The target is a DUF2750 domain-containing protein from Gammaproteobacteria, and the binder is a 115-residue nanobody. All structures and binding effects described here are computed, not measured.

Target sequence: MSEQVEPLSDDLDENLDRFIVEALERGCVWGLQGSEGWALCASEEHDDMDVMPFWSQESFARVHCVDDWAGYTPAAIDLGEFLEEWLPGMHEDLLLVGVNWNQELDGDEMEPIDLLEEFETEMGD

Starting design: QLQLVESGGGLVQAGGSMRLSCAASRNIRNFIMGWHRQAPGKQRELVAKIYKDKTDYADSVKGRFTISRDNTKNTVYLQMNSLKVEDTAVYYCAAINIFTSEEYWGQGTQVTVSS

A model of the two together, with the target as the first chain:
Amino acid sequence: MSEQVEPLSDDLDENLDRFIVEALERGCVWGLQGSEGWALCASEEHDDMDVMPFWSQESFARVHCVDDWAGYTPAAIDLGEFLEEWLPGMHEDLLLVGVNWNQELDGDEMEPIDLLEEFETEMGD
Amino acid sequence: QLQLVESGGGLVQAGGSMRLSCAASRNIRNFIMGWHRQAPGKQRELVAKIYKDKTDYADSVKGRFTISRDNTKNTVYLQMNSLKVEDTAVYYCAAINIFTSEEYWGQGTQVTVSS
Repeated sequence: MSEQVEPLSDDLDENLDRFIVEALERGCVWGLQGSEGWALCASEEHDDMDVMPFWSQESFARVHCVDDWAGYTPAAIDLGEFLEEWLPGMHEDLLLVGVNWNQELDGDEMEPIDLLEEFETEMGD
Repeated sequence: QLQLVESGGGLVQAGGSMRLSCAASRNIRNFIMGWHRQAPGKQRELVAKIYKDKTDYADSVKGRFTISRDNTKNTVYLQMNSLKVEDTAVYYCAAINIFTSEEYWGQGTQVTVSS
């Protein structure tokens, strides 16, 4: 009997694929929620933009509740709400999304609309 | 960013009604919109707030004031009925971005209720 959740890897495309598939299977995504809002960090690629990270599993998010994010807790967001409200709203607010950043916080920054398109593609539209 | 411009304030007799408007420079769907007021010598206090279909009011104005929004006009309203002298204050429109928690404030509009 072995129940091992494979940790996120250095293969960022694989981690993105896992985000999409696992969110669809589980019906939610996970952000980090604190008392003053959701965890954000500065974009490394785009001046004056913030990135909000999300994960496909609670455990993937929980490893980051350390250091600057020690006061945060993983919080689930219903997938329907994420796709219909969060991504469009974040796009309007010029926020980027991080998806399944690994334990070293390695991962690409995406426009919310591009992530929405990835979900639509996987759902077989 | 977001700019907020209040209008509709002025002088009104006690028992009267007044409607304040707050025009936003962009879509407000992802903001918690609210009205605050500050009477002379007092601290600014929340009067009402609205997010999507959810509203909340200070106890002192419940049943008399109604906050509403028109997303097609990017405008939030405060309908004030049964006004009292103690409602005299500068009224400020405020917005909180639900993602970033960034706050935006208007310059305020004076409401004076005379007895």

The starting design has no reliable placement on the target, so its contacts cannot be assigned. All mutations are in the nanobody, and numbering is sequential along each chain.

## Trial 1

The mutations are R to Y at position 29 in CDR1, with I to M at position 98 and T to Y at position 100 in CDR3. The variant is predicted to bind more weakly than the start. It also lacks a reliable placement, so contacts offer no explanation, and the start is kept.

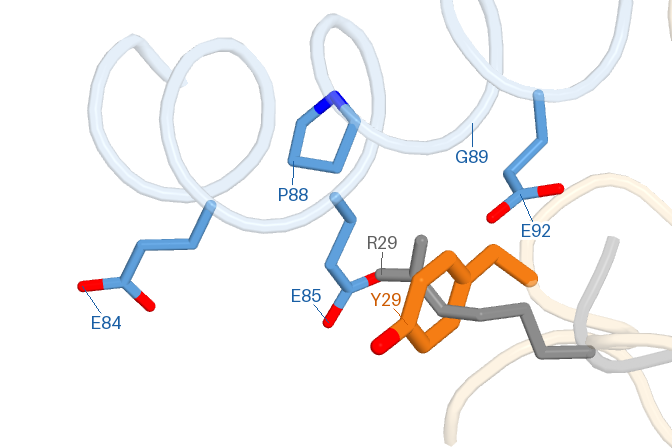
R to Y at position 29 near target E85 and G89, with the old side chain gray, the new one orange and target residues blue. The close-ups each come from a single predicted structure, whose polar contacts are dashed; the text goes by what most predictions agree on, which may be fewer bonds.

## Trial 2

R to Y at position 29 now comes with N to L at position 30. Predicted affinity decreases. The placement remains uncertain, as does the cause, and the start stays.

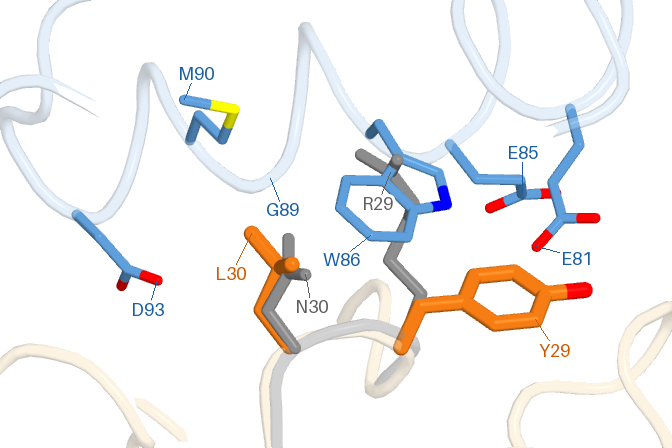
R to Y at position 29 and N to L at position 30 near target E85 and W86, with the old binder overlaid on the new pose.

## Trial 3

The start receives R to A at position 29, N to T at position 30 and N to S at position 97. This variant is predicted to bind far more tightly and becomes the best design so far.

A defined interface appears on a largely helical patch. A29 rests against target E85, T30 lies against target E85 and W86, and S97 hydrogen-bonds to target D93. Smaller side chains may let the loops settle closer, though no single mutation can take the credit.

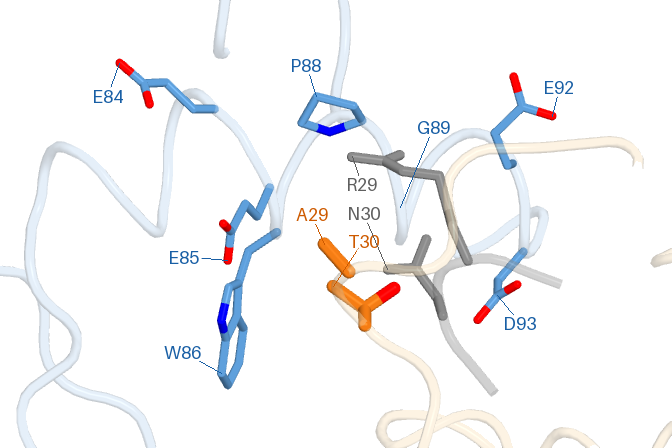
R to A at position 29 and N to T at position 30, with target E85 and W86.

## Trial 4

This trial combines R to N at position 26 with F to L at position 99. R26 forms a salt bridge with target D93, leans on target E92 and hydrogen-bonds to the backbone of target G89 and E92. F99 nestles among target M52, W86, G89, M90 and L95.

The pair is computed to be strongly unfavorable and is dropped. The pose becomes uncertain, plausibly because asparagine lacks the positive charge and leucine covers less of the hydrophobic patch.

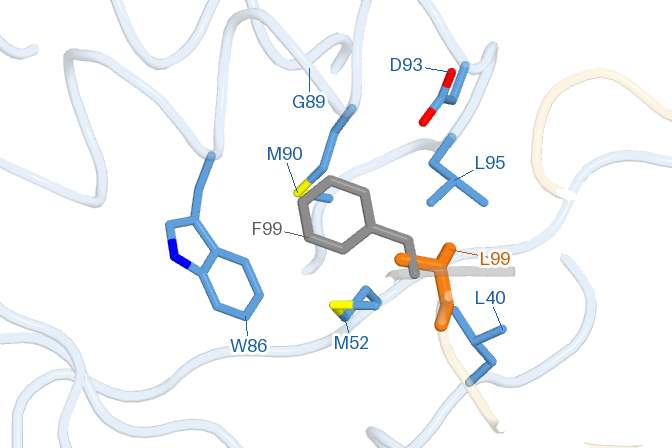
F to L at position 99, with target M52, W86, M90 and L95.

## Trial 5

The mutations are A to G at position 29, F to L at position 31 and E to K at position 102. A29 touches target E85, F31 grazes target D93, and E102 has no stable contact.

Predicted affinity is about unchanged, and the trial 3 design stays. G29 only brushes target E85, while L31 and K102 have no lasting partner. T100 gains contact with target D93, and R26 loses its hydrogen bond to the target E92 backbone. These shifts may offset each other.

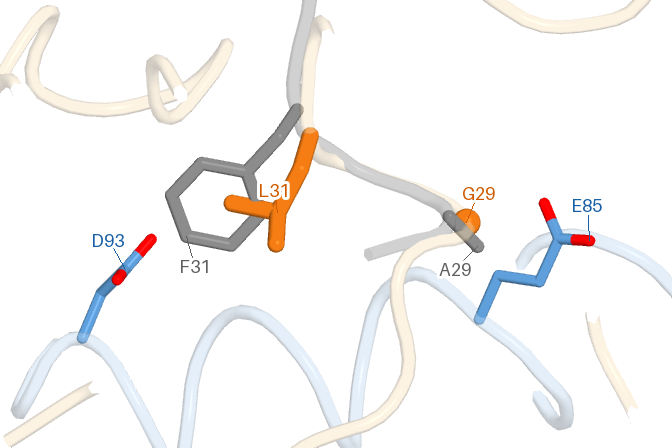
A to G at position 29 and F to L at position 31, with target E85 and D93.

## Trial 6

A to R at position 29 is paired with I to T at position 96. A29 sits against target E85, while I96 makes no consistent target contact.

The mutations are expected to reduce affinity sharply and are discarded. R29 still touches target E85, T96 has no steady partner, and R26 even gains a salt bridge with target E92. These contacts do not explain the loss.

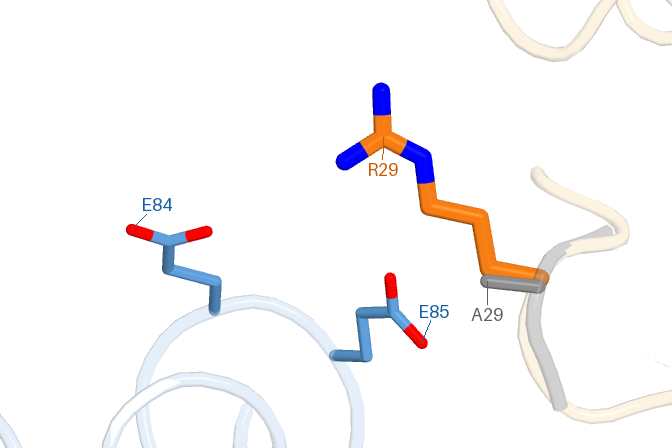
A to R at position 29, with target E84 and E85.

## Trial 7

Next come T to I at position 30 and F to L at position 99. Both old residues touch target W86, and T30 also meets target E85. Predicted affinity decreases steeply, so neither is kept. No dependable pose remains. L99 is shared with trial 4, which casts suspicion on losing the ring, though the threonine hydroxyl may matter too.

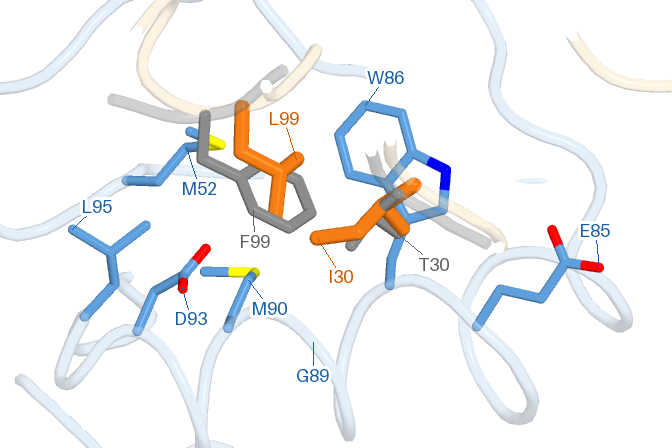
T to I at position 30 and F to L at position 99, with target E85, W86 and M90.

## Trial 8

R to N at position 26 and S to Y at position 97 replace two polar partners of target D93. They are predicted to impair binding severely, and the trial 3 design stands. The placement is unresolved. Losing the salt bridge and putting a bulky ring in serine's place could both contribute.

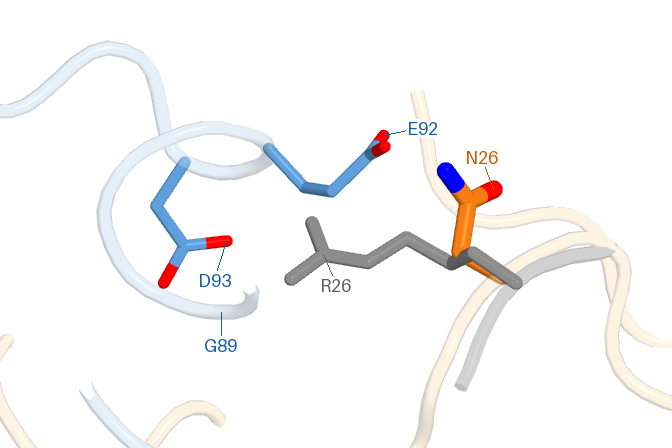
R to N at position 26, overlaid on the earlier pose, with target G89, E92 and D93.

## Trial 9

F to L at position 31 joins S to G at position 101. F31 lightly touches target D93, and S101 skims target E36. The pair is predicted to improve binding, and this variant becomes the best design so far.

Neither new residue contacts the target steadily, and R26 loses its hydrogen bond to the target E92 backbone, so contacts do not account for the gain. Glycine might ease the turn of CDR3, but its effect is not isolated.

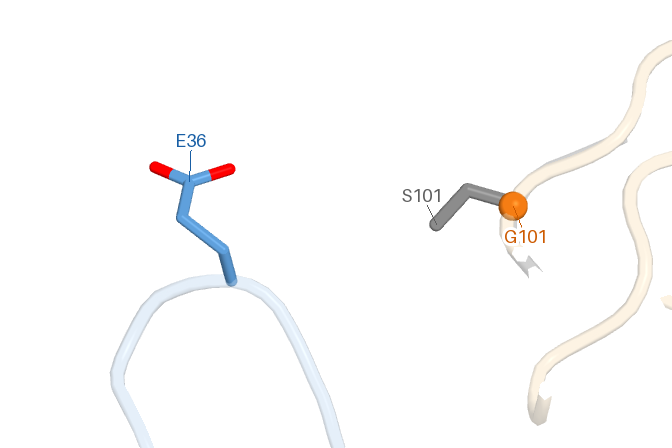
S to G at position 101, with target E36.

## Trial 10

The mutations are T to D at position 30, Y to N at position 51 and F to I at position 99. T30 touches target E85 and W86, Y51 in CDR2 has no stable contact, and F99 covers the hydrophobic patch.

The variant is predicted to bind far more weakly and is set aside. It has no clear pose. Aspartate may be repelled by target E85, and isoleucine lacks the ring's broad face.

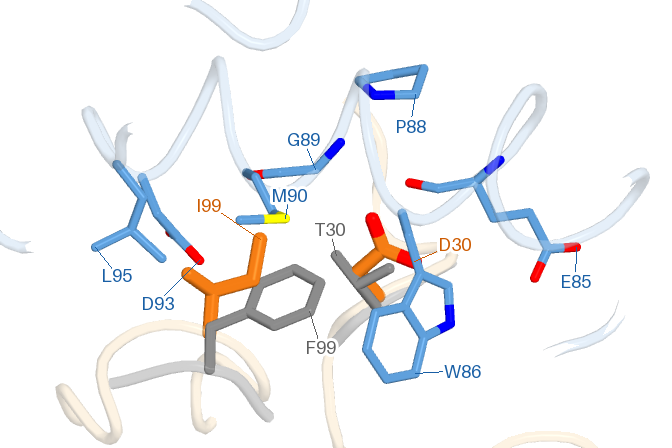
T to D at position 30 and F to I at position 99, overlaid on the earlier pose, with target E85, W86 and M90.

## Trial 11

This trial makes K to A at position 52, F to R at position 99 and T to V at position 100. K52 forms salt bridges with target E81 and E85, while F99 and T100 both touch target L95.

The set is computed to be highly unfavorable and is not kept. The placement turns unreliable, perhaps because a charge is removed beside acidic residues and another is put on a nonpolar surface.

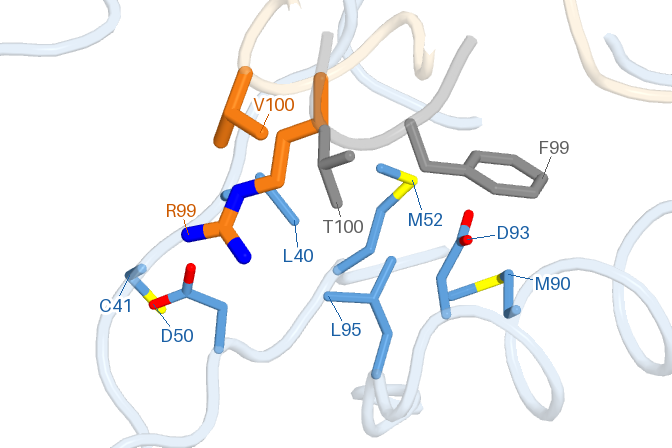
F to R at position 99 and T to V at position 100, overlaid on the earlier pose, with target M52, M90 and L95.

## Trial 12

R to Y at position 26 accompanies F to W at position 99. R26 engages target E92 and D93, and F99 occupies the hydrophobic patch. Predicted affinity decreases greatly, and the trial 9 design stays. The variant cannot be placed with confidence. Tyrosine cannot supply the salt bridge, and tryptophan, although aromatic, may be too large.

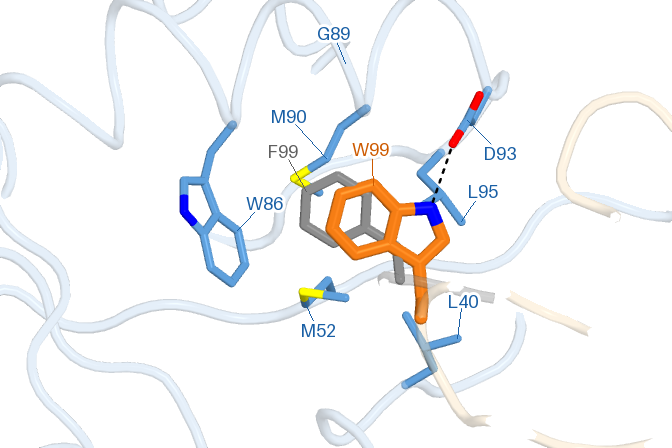
F to W at position 99, with target M52, W86, M90 and L95.

## Trial 13

The mutations are R to Y at position 26, K to H at position 52 and F to I at position 99. The old residues meet target D93, the target E81 and E85 pair, and the hydrophobic patch, respectively.

The combination is expected to reduce affinity greatly and is dropped. No definite pose emerges. Histidine is mostly neutral, so both charged anchors are probably lost along with the ring at 99.

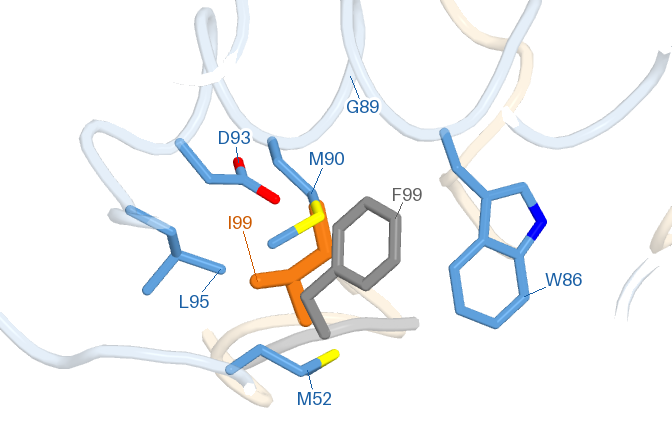
F to I at position 99, overlaid on the earlier pose, with target M52, W86 and M90.

## Trial 14

R to F at position 26 comes with T to I at position 30 and S to R at position 97. R26 and S97 engage target D93, and T30 touches target E85 and W86.

The variant is predicted to bind much more weakly and is discarded. Its placement is uncertain. Arginine at 97 does not rescue it, possibly being too long for serine's spot.

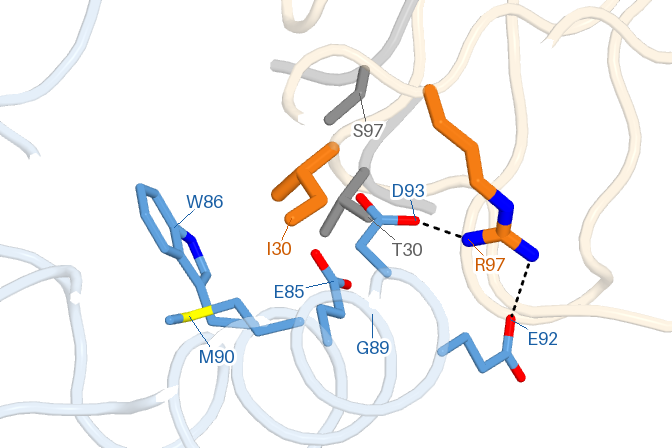
T to I at position 30 and S to R at position 97, with target E85, W86 and D93.

## Trial 15

Here the mutations are R to K at position 26, K to A at position 52 and F to H at position 99. R26 and K52 supply the salt bridges, and F99 lies on the hydrophobic patch.

They are predicted to impair binding heavily, leaving the best design so far in place. The pose is again undefined. Lysine keeps the charge at 26, but alanine cannot pair with glutamates, and histidine may be too polar for the patch.

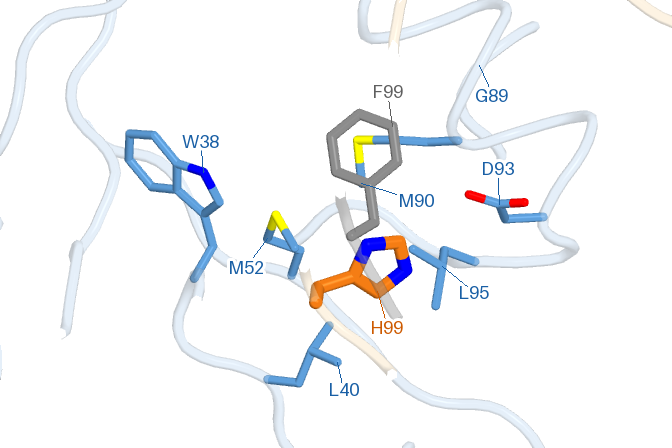
F to H at position 99, overlaid on the earlier pose, with target M52, M90 and L95.

## Trial 16

This trial makes A to R at position 29, T to N at position 30 and G to S at position 101. A29 and T30 touch target E85, T30 also meets target W86, and G101 has no lasting contact.

Predicted affinity decreases sharply, and the mutations are dropped. No reliable pose remains. All three restore starting residues, which suggests that L31 and S97 are not enough to establish the interface.

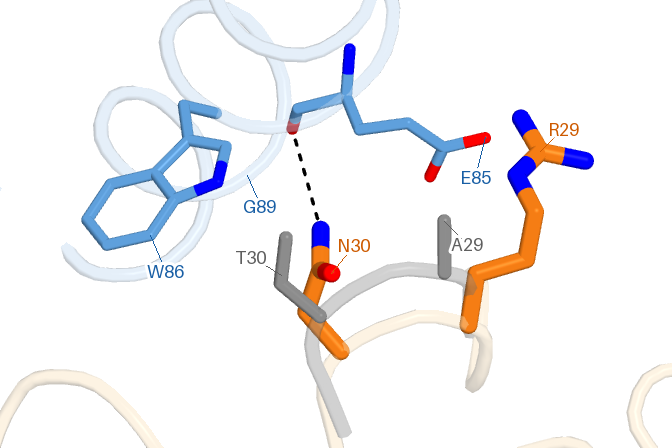
A to R at position 29 and T to N at position 30, with target E85, W86 and G89.

## The final design

The overall best is the trial 9 design, which carries A29, T30 and S97 from trial 3, plus L31 and G101. It is predicted to bind far more tightly than the start, with moderate confidence in the modelled interface.

Final sequence: QLQLVESGGGLVQAGGSMRLSCAASRNIATLIMGWHRQAPGKQRELVAKIYKDKTDYADSVKGRFTISRDNTKNTVYLQMNSLKVEDTAVYYCAAISIFTGEEYWGQGTQVTVSS

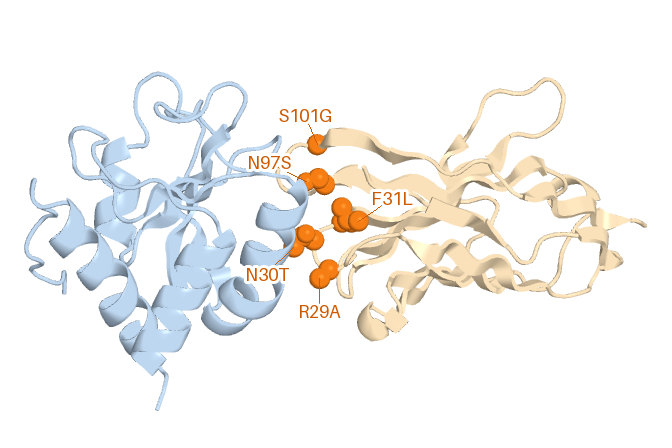
The final complex, with the target pale blue, the binder pale orange and side chains that differ from the start as orange spheres.

## What the target favors

The predictions favor a hydrophobic center flanked by positive charges. Binder F99 covers target M52, W86, G89, M90 and L95, supported by I98 on target W86 and T100 on target L95. At the acidic rim, R26 pairs with target D93 and K52 with target E81 and E85. Compact residues complete the fit: A29 and T30 against target E85, and S97 hydrogen-bonded to target D93.

They disfavor replacing phenylalanine at binder position 99, changing R26 or K52, exchanging threonine at 30, and putting bulky side chains at 29 or 97. Every trial combines mutations, so each of these single-position preferences remains an inference.